The binder covered an exposed β-strand on a YjgF-like protein from the leotiomyceta fungi, together with the loop after that strand and one side of a nearby helix.

The target sequence: MFTRTARATARSSLVAGHLRTPIAPPIRTAREATLSSLEALSQAIKTAPSTSTIYLSGQIPADANGTLIQGSMADKTAAIINSTKIILEKAGSGLDQVVKVVVYLKDARAMPEFAKVYDPAFPHRPARSMVEVSALPAGVDVQVDFVAVGES

The starting minibinder, 92 residues long: SKEELKRIIKLEIEFLKEFFKEDEDKEKIVNEFKELAKKVKSPEEAVDLFQEFFLKNAKKRNPKEEYEYESKDGNELIVLPGGGIVVILKHS

Computed backbone of the complex, before any changes:
Amino acid sequence: MFTRTARATARSSLVAGHLRTPIAPPIRTAREATLSSLEALSQAIKTAPSTSTIYLSGQIPADANGTLIQGSMADKTAAIINSTKIILEKAGSGLDQVVKVVVYLKDARAMPEFAKVYDPAFPHRPARSMVEVSALPAGVDVQVDFVAVGES
Amino acid sequence: SKEELKRIIKLEIEFLKEFFKEDEDKEKIVNEFKELAKKVKSPEEAVDLFQEFFLKNAKKRNPKEEYEYESKDGNELIVLPGGGIVVILKHS
């Protein structure tokens, strides 16, 4: 129903979130920062049939009050990751259960700075793509779309 | 997938019908969403469309409150404070 409700808290590690990732190693070449982004992603992830699938609307860089973050791409990326972590935990998931990520940047040259913050936060290397776009909601210069899985 | 897209759109329509059930314009609002949803090609687009549509049409919403709907099939749609959308599809 449409009421404010307390959501059941996060799944235990014994039940949650073990994904069946394909055994497809990332392509590894000696291409510095650009090819570091290839090392920072999986080419494919296959999910178990019994999991739930969680779709988030696009995440833009905002603080806990909903105020847009002013600052560097690193600051904005950290804010997006923190907000996404909180949302996923409320949904019975977690950052470690993210399986697909799409990064929207107004300027693709910001990708290396984004990746310096993003890559350590996602050591399981979700499938990822980046798209350069002319405009984003609220005039932001970065948005990230996340898909995650949860317990069924 | 196309199956997930259809499930999300159905869930979104159910949410709108419940949220606006006492609104004289319920049928108009729901039909407008259905027309926009015909153009959507992916689950991600459906969630983003819903966010934009709901925020535009739900003027009575308190942006500091969370709204949660669960379908009979256990699928969930949550409107977070600030307008973020979470859709959870259960796989039986």
């Amino acid at each position: 129903m449409f009421t404010r409700t307390a959501r059941a808290t996060a799944r235990s590690s014994l039940v949650a979130g073990h994904l069946r990732t394909p055994i497809a190693p990332p392509i590894r070449t000696a291409r510095e920062a650009t090819l570091s982004s290839l090392e920072a992603l999986s080419q494919a992830i296959k999910t178990a049939p019994s999991t739930s699938t969680i779709y988030l609307s696009g995440q833009i860089p905002a603080d806990a009050n909903g105020t847009l973050i002013q600052g560097s791409m690193a600051d904005k990326t950290a804010a997006i990751i923190n907000s996404t972590k909180i949302i996923l935990e409320k949904a019975g998931s977690g950052l470690d259960q993210v399986v697909k990520v799409v990064v929207y940047l107004k300027d693709a040259r910001a990708m290396p700075e984004f990746a310096k913050v993003y890559d350590p936060a996602f050591p399981h290397r979700p499938a990822r793509s980046m798209v350069e776009v002319s405009a984003l909601p609220a005039g932001v210069d970065v948005q990230v779309d996340f898909v995650a899985v949860g317990e069924s | 997938s196309k199956e997930e897209l259809k499930r999300i759109i159905k869930l979104e329509i159910e949410f709108l019908k419940e949220f606006f059930k006492e609104d004289e314009d319920k049928e108009k609002i729901v039909n407008e969403f259905k027309e926009l949803a015909k153009k959507v090609k992916s689950p991600e687009e459906a969630v983003d469309l819903f966010q934009e549509f709901f925020l535009k049409n739900a003027k009575k919403r308190n942006p500091k409150e969370e709204y949660e709907y669960e379908s009979k099939d256990g699928n969930e749609l949550i409107v977070l404070p600030g307008g973020g959308i979470v859709v959870i599809l259960k796989h039986s």

All structures and binding effects described here were predicted by computer, and none was measured in a laboratory.

In the starting model, the binder's third strand ran alongside the target's strand, with binder Ile85, Val87 and Leu89 forming backbone hydrogen bonds to target Ser57, Tyr55 and Thr53, respectively. The binder's first and third helices also reached this surface. Each candidate carried one replacement in the parent sequence, meaning the best design up to that point.

## Candidate 1: E65K

The modelled interaction got stronger with E65K. Neither the original glutamate nor the lysine in this binder loop kept up a contact with the target. The binder shifted its position, and the charge reversal may have acted at a distance, but no direct contact explained the gain. E65K was carried forward.

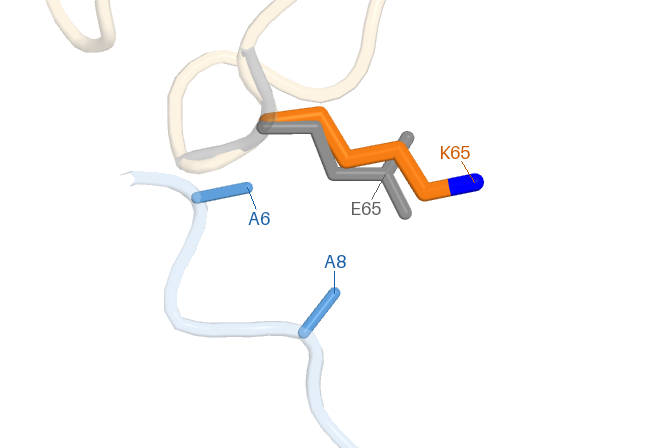
E65K near target Ala6 and Ala8, with the old side chain in gray, the new one in orange and target residues in blue. Here and below, any dashes link polar atoms that lie close in one sampled model; the discussion ignores those that don't recur across predictions.

## Candidate 2: P81A

P81A left predicted affinity about where it was. Alanine frees the backbone from the constraint of proline's ring, and the binder did move, but this loop position made no lasting target contact with either residue. The parent sequence kept its proline.

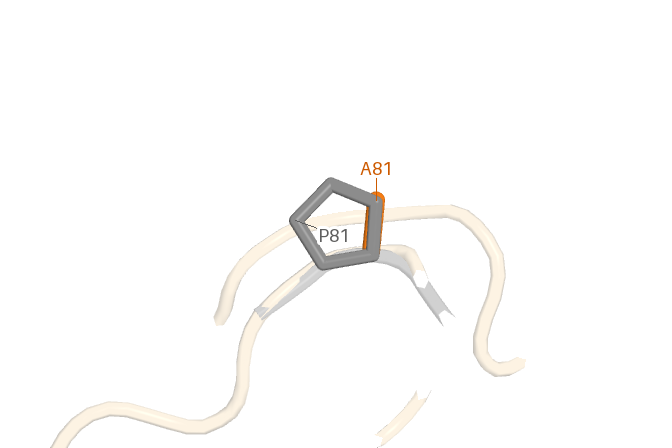
P81A, with no target residue near enough to be drawn.

## Candidate 3: E76K

E76K, in the binder's second strand, came out ahead in the prediction. As at position 65, an acid became a base and the binder settled differently, although neither side chain engaged the target consistently. The contacts left the cause open. E76K joined E65K in the parent sequence.

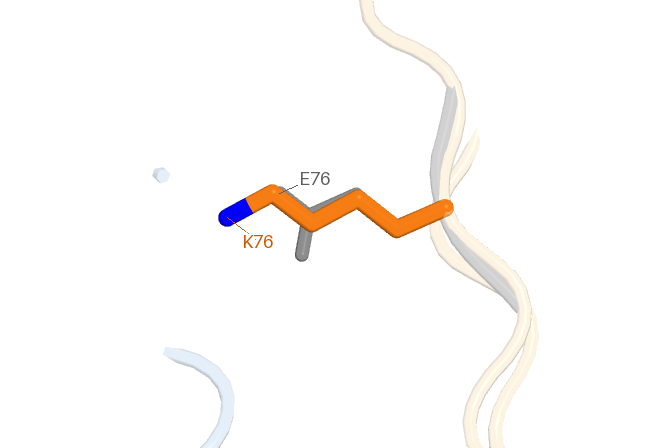
E76K, with no target residue within drawing distance.

## Candidate 4: G82K

Predicted binding was essentially unchanged by G82K. In this binder loop, glycine had only grazed target Phe2, whereas lysine lay against target Asn65 and Gly66 in a shifted complex. Losing glycine's flexibility may have offset the added contact. The replacement was dropped.

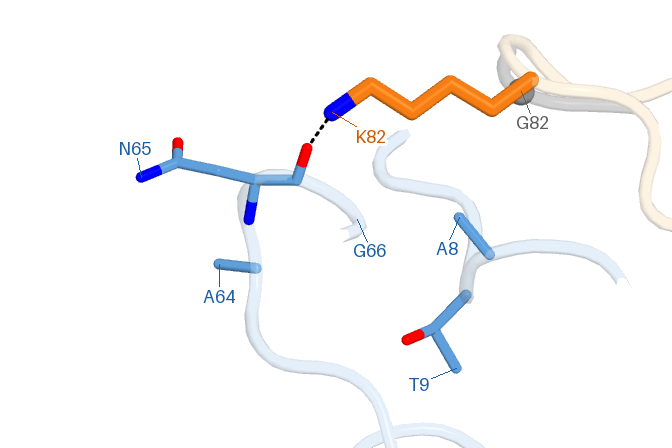
G82K with target Ala8, Thr9, Ala64, Asn65 and Gly66.

## Candidate 5: P43V

P43V, in the binder's third helix, was predicted to impair binding. Valine rested against target Tyr55, as proline had. However, the binder moved, and its neighboring Glu44 lost both a salt bridge to target Lys100 and its packing against target Val147. Proline may therefore have helped position this part of the helix, and it was retained.

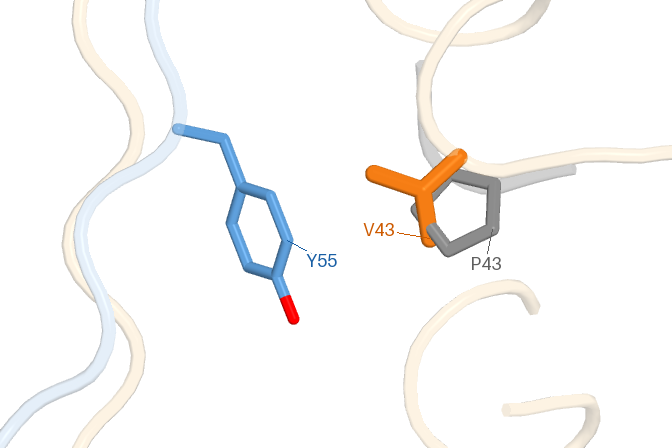
P43V beside target Tyr55.

## Candidate 6: D48N

With D48N, also in the third helix, predicted affinity rose. The binder's aspartate had formed a hydrogen bond to the backbone of target Gly58, but it sat close to another negative charge, target Asp145. Asparagine preserved the Gly58 bond and added a hydrogen bond to Asp145 as the binder adjusted its position.

Asparagine is about the same size as aspartate, but it is neutral and its amide can donate hydrogen bonds. The likely benefit was that a repulsion became an attraction without added bulk. D48N entered the parent sequence.

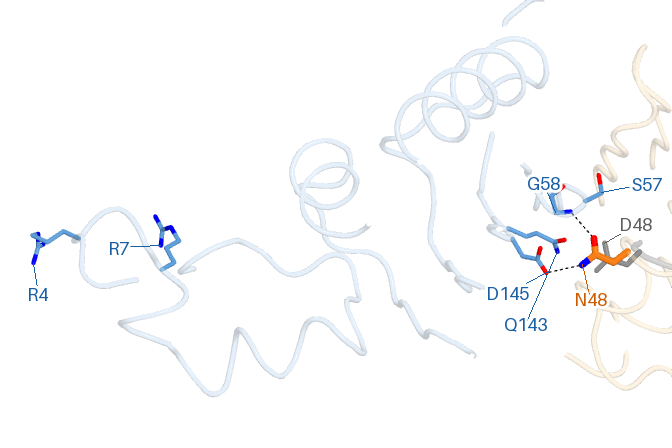
D48N among target residues including Ser57, Gly58, Gln143 and Asp145.

## Candidate 7: I8Y

The I8Y candidate was predicted to bind much more weakly. Both isoleucine and tyrosine packed against target Tyr55 from the binder's first helix, but contacts changed elsewhere. Binder Glu44 lost its salt bridge to target Lys100, and binder His91 lost its hydrogen bond to the backbone of target Ser52.

New packing, of binder Glu44 against target Tyr55 and binder Val47 against target Leu56, did not compensate. The larger ring probably crowded an already occupied region, and Ile8 stayed.

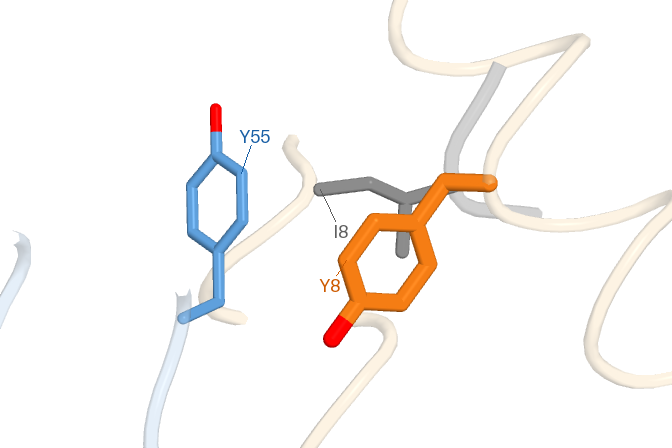
I8Y next to target Tyr55.

## Candidate 8: E66W

E66W came out behind in the prediction. Glutamate in this binder loop had formed a salt bridge with target Lys90, while tryptophan only leaned against that lysine. The binder also shifted, and its own Lys90 lost a hydrogen bond to the backbone of target Ser152. A large aromatic surface appeared to be a poor substitute for the charge pair, and Glu66 was kept.

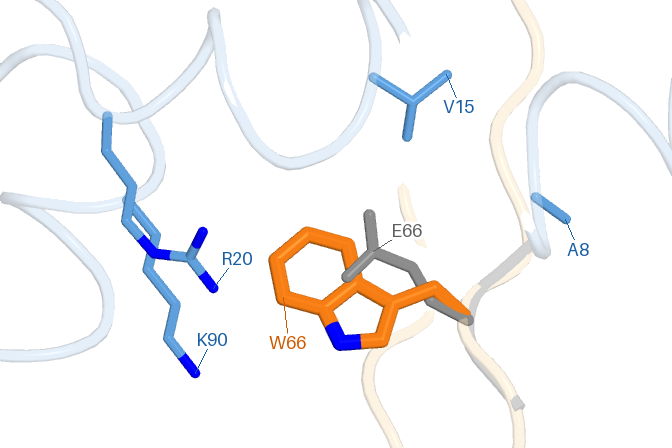
E66W with target Ala8, Val15, Arg20 and Lys90.

## Candidate 9: I8V

I8V made little difference to the modelled interaction. Valine, one carbon smaller than isoleucine, only brushed target Tyr55, but the binder moved and its Glu44 came to rest against that ring, perhaps making up the loss. Position 8 thus seemed to tolerate a small trim much better than added bulk. The parent sequence retained isoleucine.

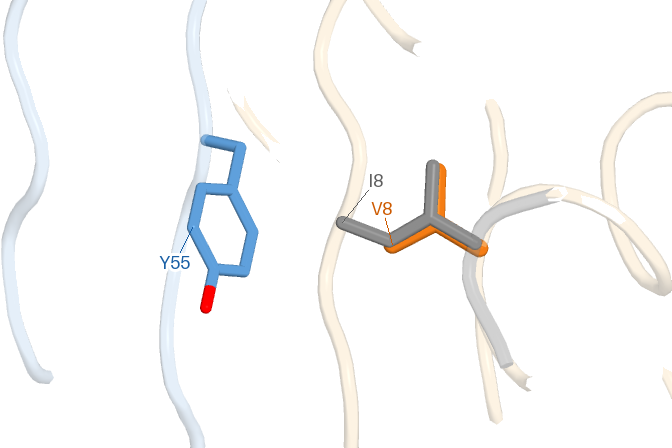
I8V alongside target Tyr55.

## Candidate 10: V87N

Predicted affinity fell sharply with V87N. Binder Val87 had sat in the middle of the paired strand, its backbone hydrogen-bonded to that of target Tyr55. The candidate could not be placed reliably on the target, so its contacts were unknown.

Asparagine has the same backbone groups, but it is polar and less inclined to form strands than the β-branched valine. It may have unsettled the strand or its packing. V87N was discarded.

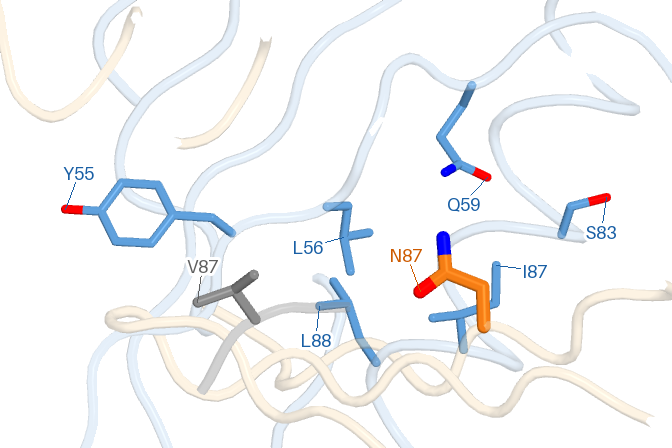
V87N overlaid on the parent's position, with target residues including Tyr55, Leu56 and Ile87.

## Candidate 11: E4M

E4M finished roughly level with the parent sequence in the prediction. Glutamate in the binder's first helix had made a hydrogen bond to target Tyr55, while methionine made only glancing contact with target Thr53 and Tyr55. That hydrogen bond apparently contributed little on balance. E4M was not adopted.

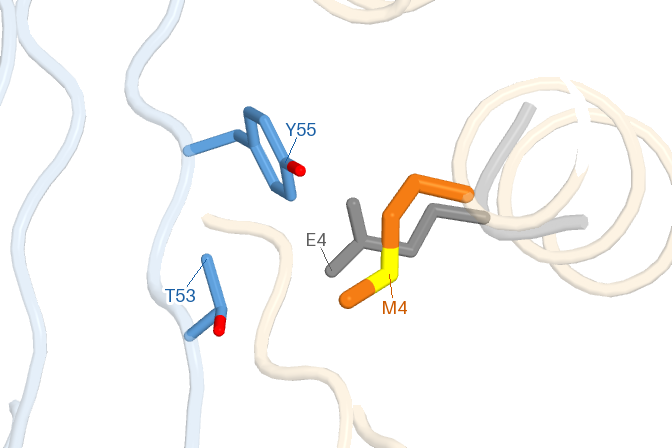
E4M near target Thr53 and Tyr55.

## Candidate 12: K90R

K90R, at the end of the binder's third strand, had no clear effect on predicted binding. Lysine had packed against target Ser152 and bonded to its backbone. Arginine kept the positive charge but merely skimmed target Thr51 and Ser52, suggesting that the Ser152 contact was dispensable. Lysine remained.

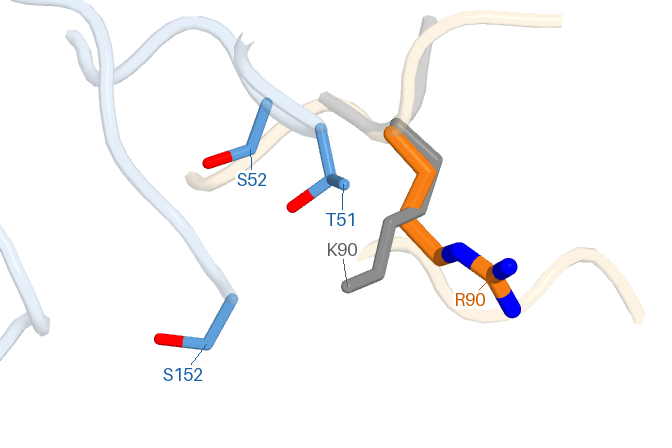
K90R with target Thr51, Ser52 and Ser152.

## Candidate 13: E4Q

Predicted affinity held steady with E4Q. Glutamine removed the charge while preserving the hydrogen bond to target Tyr55. Together with E4M, this suggested that neither the charge nor the bond was essential at binder position 4. The parent sequence was unchanged.

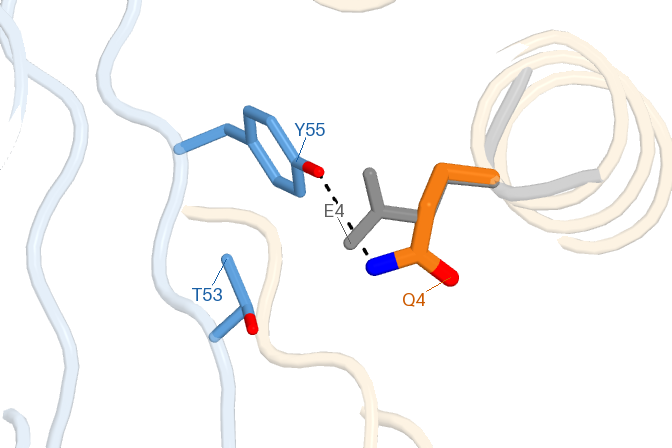
E4Q beside target Thr53 and Tyr55.

## Candidate 14: E44R

The E44R candidate was predicted to bind about as tightly as the parent sequence. From the binder's third helix, glutamate had paired with target Lys100 and touched Val147. In the shifted complex, arginine formed a salt bridge to target Asp145, hydrogen-bonded to Tyr104 and lay against Val102 and Val147.

This patch of the target offered partners for either charge, so one set of interactions may simply have replaced another of similar value. Glu44 was retained.

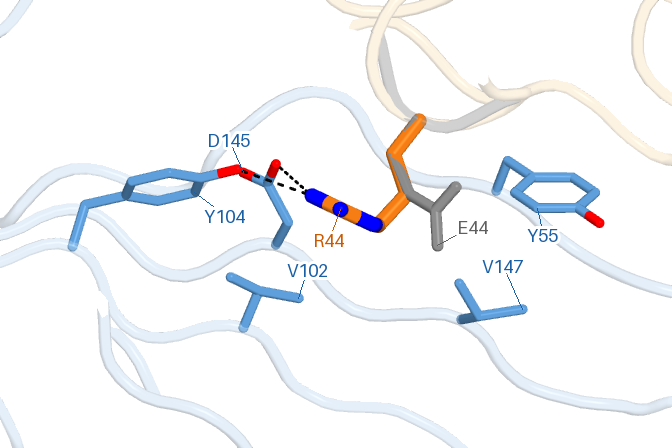
E44R with target Tyr55, Val102, Tyr104, Asp145 and Val147.

## Candidate 15: K72E

With K72E, the modelled interaction stayed about as strong as before. Lysine in this binder loop had no persistent target partner, whereas glutamate packed against target Arg4 and formed a salt bridge with it as the binder moved. Exposed charge pairs often gain little over contact with water, which could explain the result. The replacement was set aside.

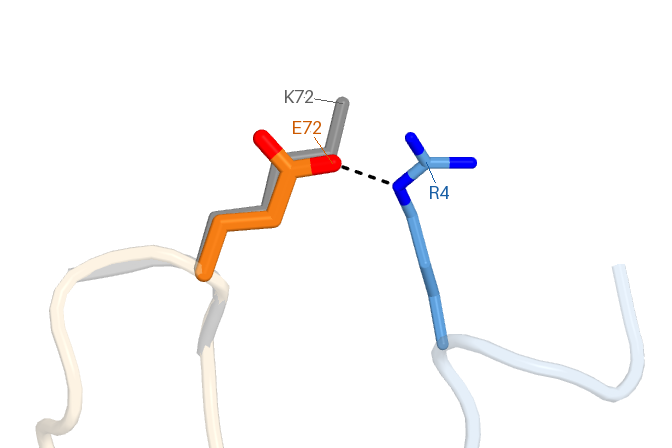
K72E and target Arg4.

## Candidate 16: G84Q

G84Q, in the binder's third strand, produced no appreciable change in predicted affinity. Glycine had scarcely reached target Ser57, while glutamine packed against target Ile87. The binder shifted, and its Leu80 gained contact with target Lys90. The contacts did not reveal why this extra packing brought no benefit, and Gly84 stayed.

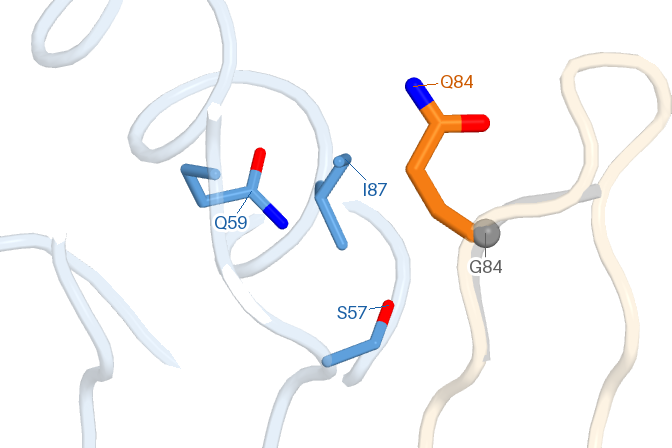
G84Q with target Ser57, Gln59 and Ile87.

## What the predictions favored

The best design was candidate 6, which combined E65K, E76K and D48N. It came out far ahead of the starting design in the prediction, and its interface was modelled with confidence.

The final sequence: SKEELKRIIKLEIEFLKEFFKEDEDKEKIVNEFKELAKKVKSPEEAVNLFQEFFLKNAKKRNPKKEYEYESKDGNKLIVLPGGGIVVILKHS

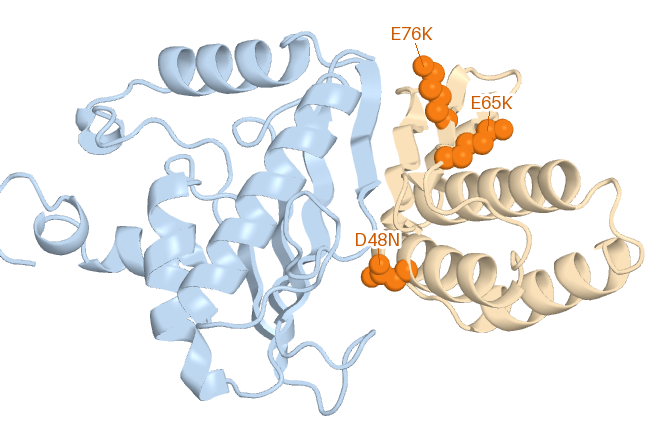
The final complex, with the target in pale blue, the binder in pale orange and the E65K, E76K and D48N side chains as orange spheres.

The predictions favored a binder built around a hydrophobic strand at positions 85 to 89, paired with the target backbone from Thr53 to Ser57. Binder Val86 covered target Leu56, binder Ile88 met target Ile54 and Ala91, and binder His91 extended the interface along target Ser50 to Thr53. Around target Tyr55, the preferred binder residues were a modest aliphatic side chain at position 8 and proline at 43.

Among the polar positions, the models favored a neutral amide at binder position 48, beside target Asp145, and an acid at 66, facing target Lys90. Binder position 44 accepted either glutamate or arginine, and position 4 was also tolerant. Lysines at 65 and 76 were preferred to glutamates, for reasons the contacts did not show.

The replacements to avoid, according to the predictions, were above all asparagine at binder position 87 and a bulky ring at 8, followed by valine at 43 and tryptophan at 66. Adding contacts at positions 72, 82 or 84 was not enough to raise predicted affinity.